# A minibinder against a rubrerythrin diiron-binding protein

The binder covers a largely helical face of a rubrerythrin diiron-binding domain-containing protein from Pseudomonadota. This surface runs from an aromatic patch, along a hydrophobic groove, to a cluster of glutamates. The binder, a 71-residue minibinder, lays helix 3 along the groove, with helices 1 and 2 touching the edges.

Target sequence: MTDIHDAALFLAHACALEEDAANRFADLSETMKTYGNQEVAAFFGQMAKFSRMHLAEARERSGFRQIPDLKPEDFQWPDGDSPEAASMEGSHYLMTVEYALELALESEKRGLAFYAEVAKTTTDSEVRMMAEEFAAEEAEHVAQLEVWAKRYPALQG

Starting binder: PSIKEEIAEERKEIKELIEKLNDRPGIKEEIKEELEEIEEFIDDSGVSDAALLLVMILLIFLKKVVKRFLR

The predicted pose of the binder on its target:
């Protein structure tokens, strides 16, 4: 299970989450361009940019801390793998707005799950405070996205 | 309210939040540029409901960016 009790380690994970999301959205953008779906490609391109801005904010949040340069095996992901947005496995060809929303929502839910687990399990008060803050932000964001997922399904409208 | 009306309200709220970044002019300008890019994306008349949903999602994420820098 997650074993994060140090602020620098927590922030390294937060930075890794944002960087992984940025890289994944950038890859999705390039894939959609290859399929000629410029609208969804532009969407993922902007999502990648927003993830990079979140990464910049997370690095600023680190302040004077020495953020460790963690090797893959040093990360304390809850399920043993990095929380990666799988491209929709087996079907990159479903190039719809609904699919793009699903991928964005899944990315936010992985972040939420990580921060919530750290907030629950950490023994360090600073880590708990940050994890609770980050989890609350992700939960509000997930809730907003879920409202829109229910209101405006592209295939039903 | 229509999705176009909700988009307009989100744009308005984001612009108000951007004005609170006066002590962070580099970040303020970058976020303004992002909002302008989103607005150009929807500047085309006759944008489908599906495209407007993408715009709404982008505005929600941009608002999250702004709020993080205001904390």
């Amino acid at each position: 299970m997650t074993d994060i009790h140090d602020a620098a380690l927590f922030l390294a994970h937060a930075c890794a989450l944002e960087e992984d999301a940025a890289n994944r959205f950038a890859d999705l953008s390039e894939t959609m361009k290859t399929y000629g779906n410029q609208e969804v490609a532009a969407f993922f391109g902007q999502m990648a940019k927003f993830s990079r801005m979140h990464l910049a904010e997370a690095r600023e949040r680190s302040g004077f801390r020495q953020i460790p340069d963690l090797k893959p095996e040093d990360f304390q992901w809850p399920d043993g793998d990095s929380p990666e947005a799988a491209s929709m496995e087996g079907s990159h060809y479903l190039m719809t707005v609904e699919y793009a929303l699903e991928l964005a929502l899944e990315s936010e839910k992985r972040g939420l799950a990580f921060y919530a687990e750290v907030a629950k399990t950490t023994t360090d008060s600073e880590v708990r405070m940050m994890a609770e803050e980050f989890a609350a932000e992700e939960a509000e964001h997930v809730a907003q996205l879920e409202v829109w997922a229910k209101r405006y399904p592209a295939l039903q409208g | 309210p229509s999705i176009k009306e909700e988009i307009a309200e989100e744009r308005k709220e984001i612009k108000e939040l951007i004005e609170k970044l006066n002590d962070r002019p580099g970040i303020k300008e970058e976020i303004k540029e992002e909002l302008e890019e989103i607005e150009e994306f929807i500047d085309d008349s006759g944008v489908s409901d599906a495209a407007l949903l993408l715009v709404m999602i982008l505005l929600i994420f941009l608002k999250k960016v702004v709020k993080r820098f205001l904390r």

All structures and binding outcomes here are computed, and none has been measured. Each candidate makes one or more swaps in the binder and is compared with the template, the best design so far.

## The groove and its flanks

The first candidate is I60M+L62Y. Binder I60 rests on target H141 and Q144, and L62 on target F50. Predicted binding is greatly weakened relative to the template. M60 extends to target L145 and W148 and Y62 stays on F50, but binder F61 loses target L145, suggesting that the bulkier pair unsettles helix 3.

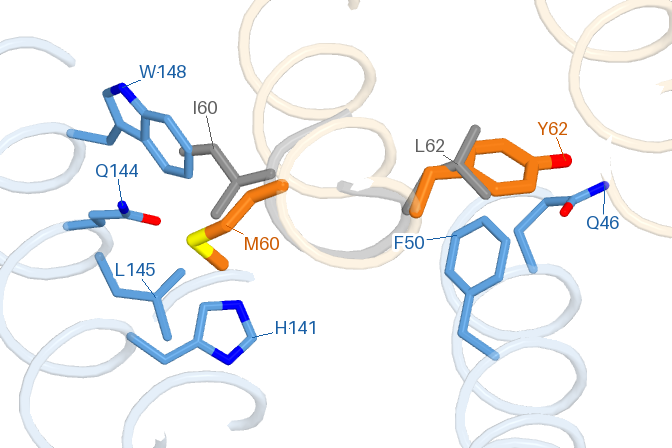
I60M+L62Y near target F50, H141, Q144, L145 and W148, with old side chains gray, new ones orange and target residues blue. Here and below, any dashes link polar atoms that lie close in one sampled model; the text follows the consensus of the predictions, so the two can differ.

R24F+E37D replaces binder R24, which pairs with target E60, and E37, which grazes target Q46 and K49. As a result, predicted affinity decreases. D37 gains a salt bridge to K49, but F24 hardly reaches E60, and that lost charge pair may be the greater cost.

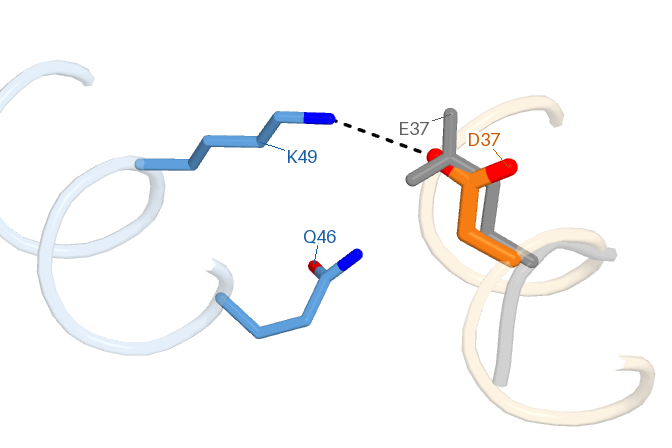
E37D beside target Q46 and K49.

I60M alone changes the binder's contact with target H141 and Q144. Given this swap, modelled binding drops. Methionine again reaches target L145 and W148, while binder I3 and E6 lose their packing on W148, so it may displace them. The drop is smaller than with I60M+L62Y, implying that tyrosine adds a cost there.

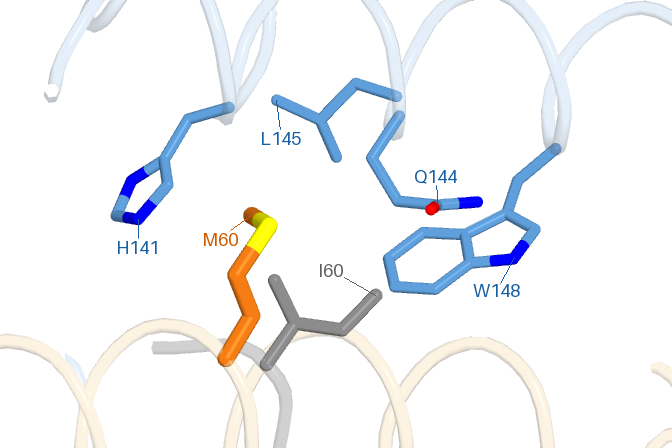
I60M with target H141, Q144, L145 and W148.

L54I+L62Y alters binder L54, lying on target E39, F43 and V97, and L62, on target F50. Binding afterwards is predicted to be weaker. Both new residues keep those partners, but binder E34 stops packing on target K49 and F50. The tyrosine may crowd that edge, though the swaps are not separated here.

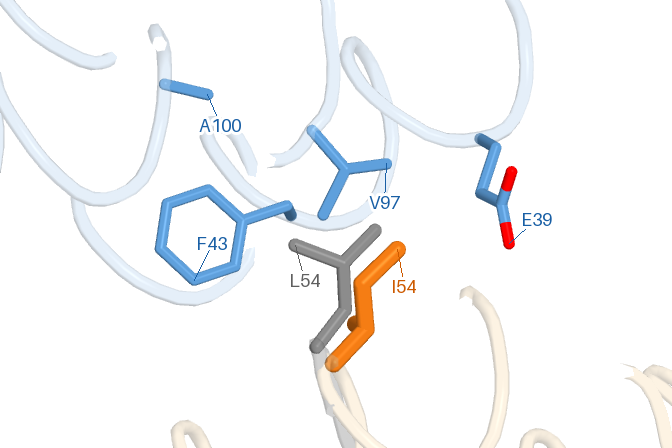
L54I among target E39, F43, V97 and A100.

E34F removes a binder glutamate that hydrogen-bonds to target Q46, pairs with K49 and touches F50. The prediction is essentially unchanged from the template, which stays. F34 packs on Q46 and F50, perhaps making up for the lost polar bonds.

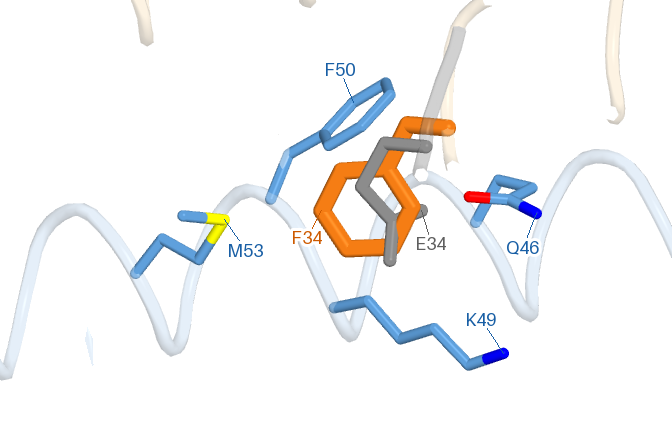
E34F near target Q46, K49, F50 and M53.

F41H changes a binder ring that leans on target E39. With it, predicted affinity increases, and this candidate becomes the template. H41 only brushes target Q46, while binder I3 gains target L155 and binder E37 settles on Q46. A more polar ring may suit this polar rim, though its own contacts explain little.

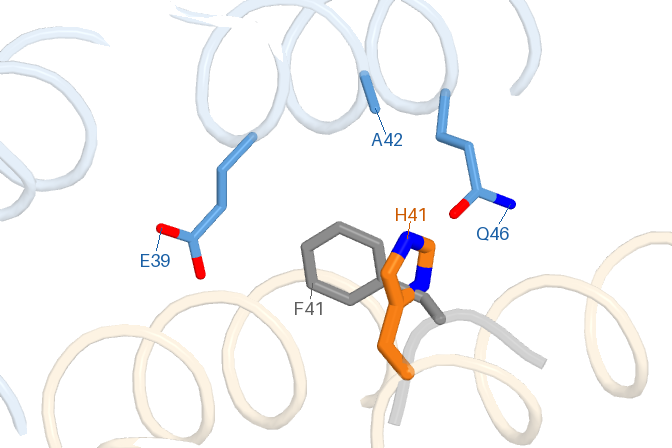
F41H near target E39, A42 and Q46.

## The glutamate cluster and the polar rim

In A51L+F69N+R71Y, binder A51 starts just within reach of target E39, F69 lies on target M53 and E57, and R71 pairs with target E133 and E137. Given these swaps, computed binding drops. L51 adds nothing, N69 scarcely meets E57, and Y71 finds no lasting partner. Lost packing and charge pairing at the tail are both plausible causes.

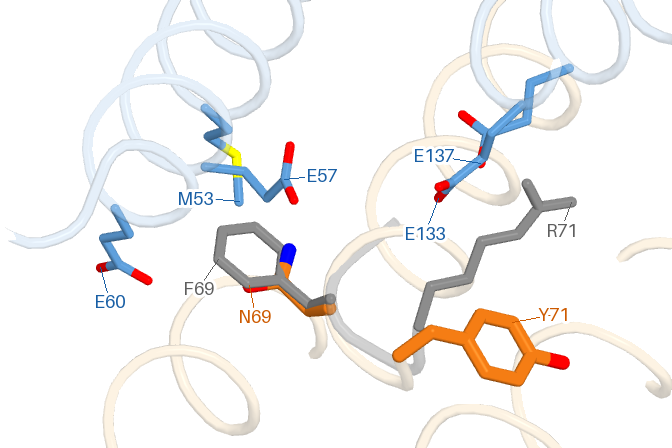
R71Y+F69N with target M53, E57, E133 and E137.

K64V+F69S replaces the same F69 along with binder K64, which lies on target H54 and H141 and forms salt bridges to E108 and E138. Modelled binding is weaker. V64 keeps the histidines but cannot pair with the glutamates, and S69 is almost out of contact. Either loss could matter.

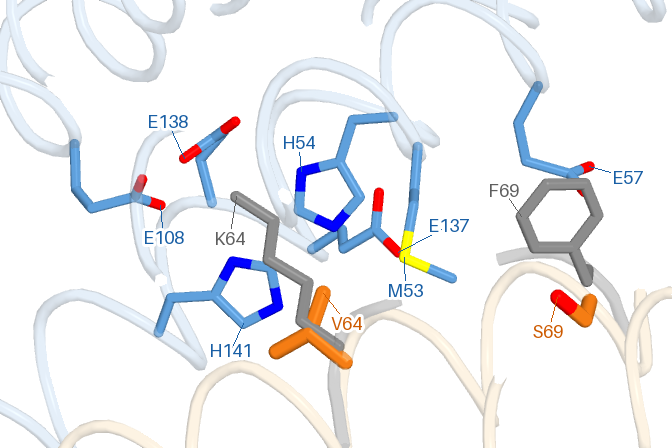
K64V+F69S with target M53, H54, E57, E108, E138 and H141.

E34S+A51E changes binder E34, engaged with target Q46, K49 and F50, and A51, at the fringe of target E39. Predicted binding is about level with the template, so neither swap is kept. S34 hydrogen-bonds to K49. E51 packs on E39 but brings like charges together, and these effects may cancel.

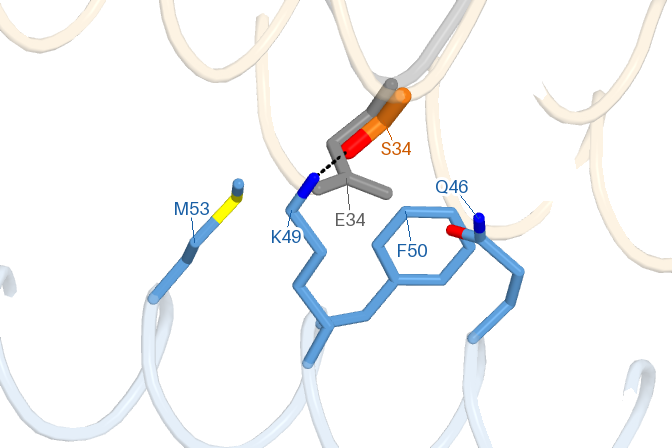
E34S near target Q46, K49, F50 and M53.

K64Y alone replaces the binder lysine that bridges target E108 and E138. As a result, expected affinity decreases. Y64 packs on target H54, E137 and H141 and hydrogen-bonds to the E138 backbone. Such neutral contacts apparently cannot substitute for a positive charge among glutamates.

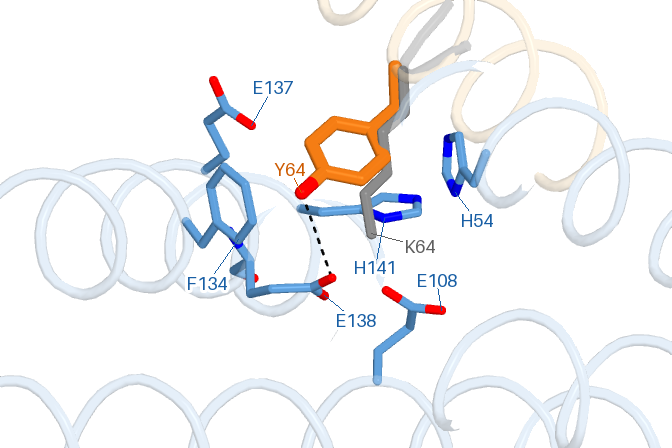
K64Y with target H54, E108, E137, E138 and H141.

E34S+L58N takes binder E34 from target Q46, K49 and F50, and L58 from target F43, Q46, M47 and F50. Predicted binding rises, and both swaps enter the template. N58 keeps F43 and Q46, while binder S34 and E37 hydrogen-bond to Q46 and binder I38 packs against it. Smaller polar residues may let helix 2 settle around this glutamine, although neither swap is tested alone.

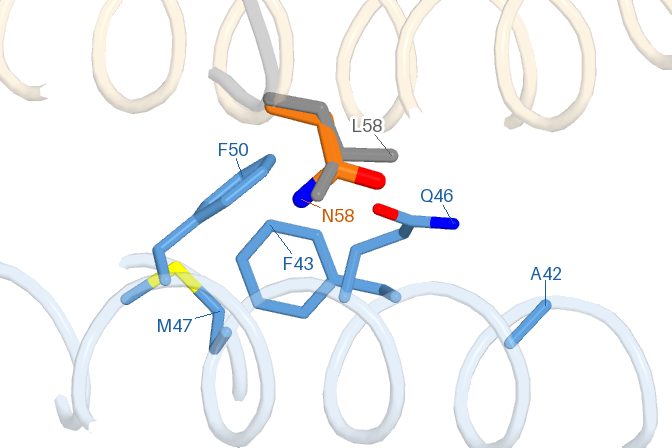
L58N with target F43, Q46, M47 and F50.

## The aromatic patch and helix 3

A51Q+L53M+I60M changes binder A51, near target E39; L53, on target V97, W148, Y152 and L155; and I60, on target H141, Q144 and W148. Computed binding is stronger, and all three carry forward. Q51 packs on E39, binder M53 adds target A154, and M60 reaches target L145 and makes a backbone hydrogen bond to H141. Binder E6 now hydrogen-bonds to W148 and Y152. Since I60M alone fared worse on an earlier template, its value probably depends on its surroundings.

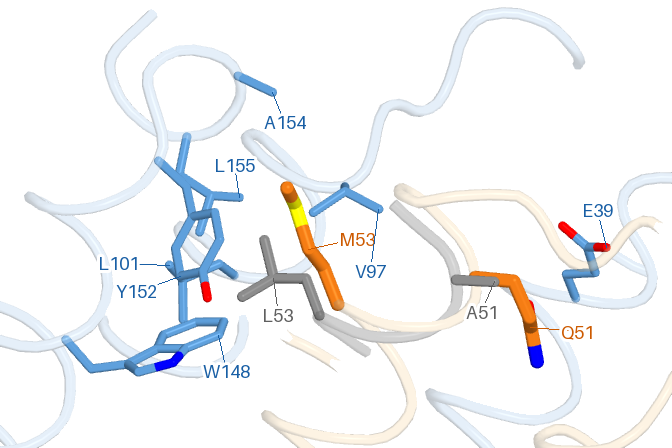
L53M+A51Q with target E39, V97, W148, Y152, A154 and L155.

I38Q+Q51Y+V65L alters binder I38, on target Q46; Q51, on target E39; and V65, on target F50, M53 and H54. Predicted binding is far weaker than the template's. Y51 and L65 keep their partners, but Q38 disengages, binder S34 loses Q46, and binder E37 loses target K49. Loosening of helix 2 is a likely contributor.

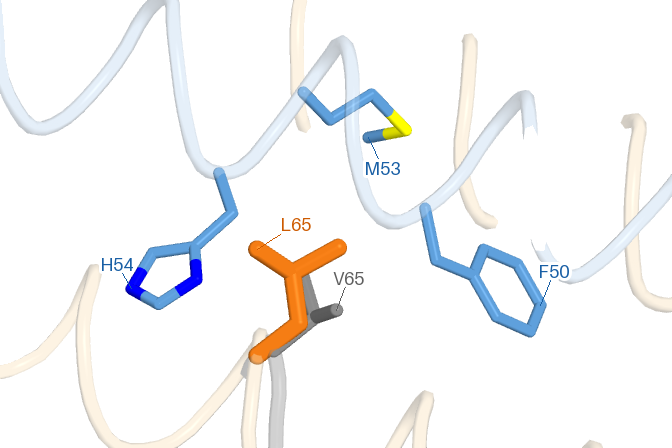
V65L against target F50, M53 and H54.

I27V+V65M shortens binder I27, which touches target M53, and lengthens V65, seated on target F50, M53 and H54. Modelled affinity decreases. V27 falls out of contact and M65 gains no partner. The lost reach, crowding at 65, or both could be responsible.

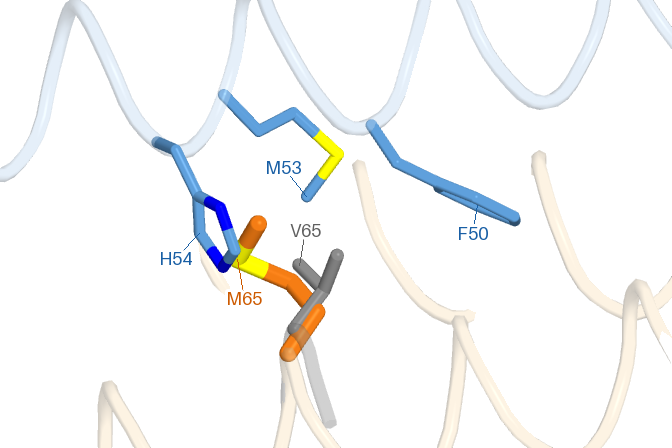
V65M against target F50, M53 and H54.

I57Y enlarges a binder residue nestled among target F43, L101 and W148. Given this swap, predicted binding drops. Y57 adds target L145, but binder E6 loses its hydrogen bonds to W148 and Y152, and binder P1 its backbone bond to target R151. The ring may push helix 1 away.

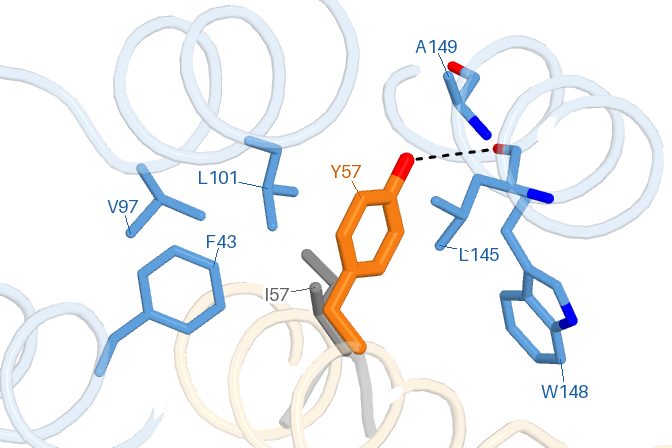
I57Y among target F43, L101, L145 and W148.

M60K+V65P replaces binder M60, which spans target H141, Q144, L145 and W148, and V65, on target F50, M53 and H54. Binding is predicted to be much weaker. K60 retains only Q144, and P65 only target M53. A charge probably fits this hydrophobic spot poorly, and proline may distort helix 3.

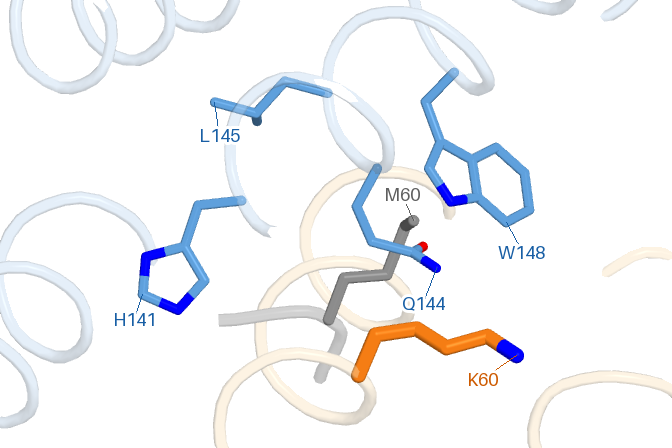
M60K with target H141, Q144, L145 and W148.

E6Q+M60F changes that same methionine and binder E6, which bonds to target W148, Y152 and R151. The prediction is weakened binding relative to the template. Q6 holds no steady contact, while F60 packs on target H141, Q144 and W148 but lacks L145 and the backbone bond. Either swap could account for the decline.

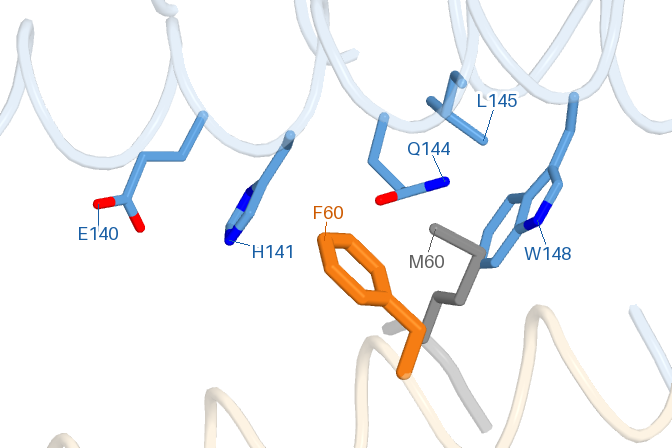
M60F with target H141, Q144, L145 and W148.

E6S+K64E removes binder E6, paired with target R151, and K64, paired with target E108 and E138. As a result, computed affinity decreases. S6 disengages and E64 sits near the like charge of target E140. Losing charge pairs at both ends of the interface is the likely reason.

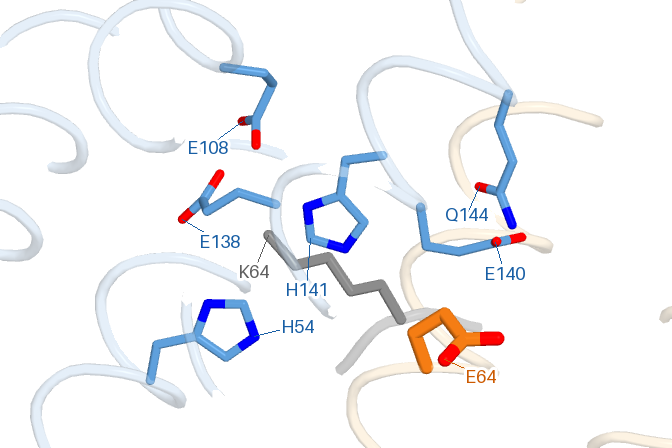
K64E near target H54, E108, E138, E140 and H141.

## The whole interface

The best design carries E34S+F41H+A51Q+L53M+L58N+I60M. It is predicted to bind far better than the starting binder, with a confidently modelled interface.

Final binder: PSIKEEIAEERKEIKELIEKLNDRPGIKEEIKESLEEIEEHIDDSGVSDAQLMLVMINLMFLKKVVKRFLR

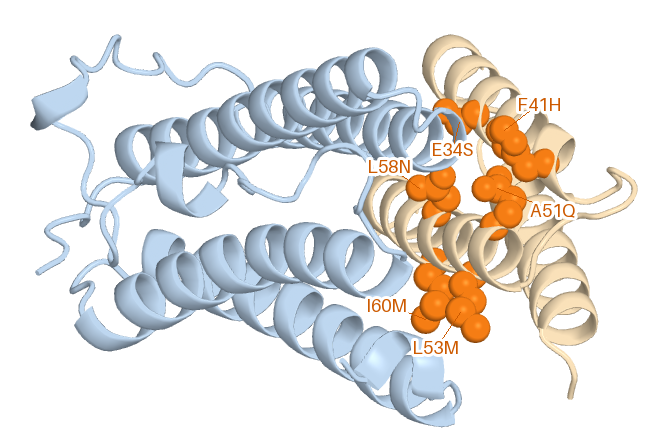
The final complex, with the target pale blue, the binder pale orange and side chains that differ from the start as orange spheres.

The predictions favor a hydrophobic spine on helix 3. Binder L54 and I57 cover target F43, binder F61 sits among target M47, F50, A104 and L145, and binder L62 and V65 lie on F50. Tyrosine at 57 or 62 is disfavored, and every candidate replacing V65 fares worse, though always alongside other swaps. Flexible methionines at binder 53 and 60 suit target W148 as part of a combination.

Charges are favored at both ends: binder E6 against target R151, and binder K64, R68 and R71 against the glutamates, with the clearest evidence for K64. Along the rim formed by target E39 and Q46, the predictions favor polar residues at binder 34, 41, 51 and 58, with I38 kept for packing. Avoid removing the charge pairs, putting proline in helix 3, or adding bulk that gains a local contact at the expense of a neighboring helix.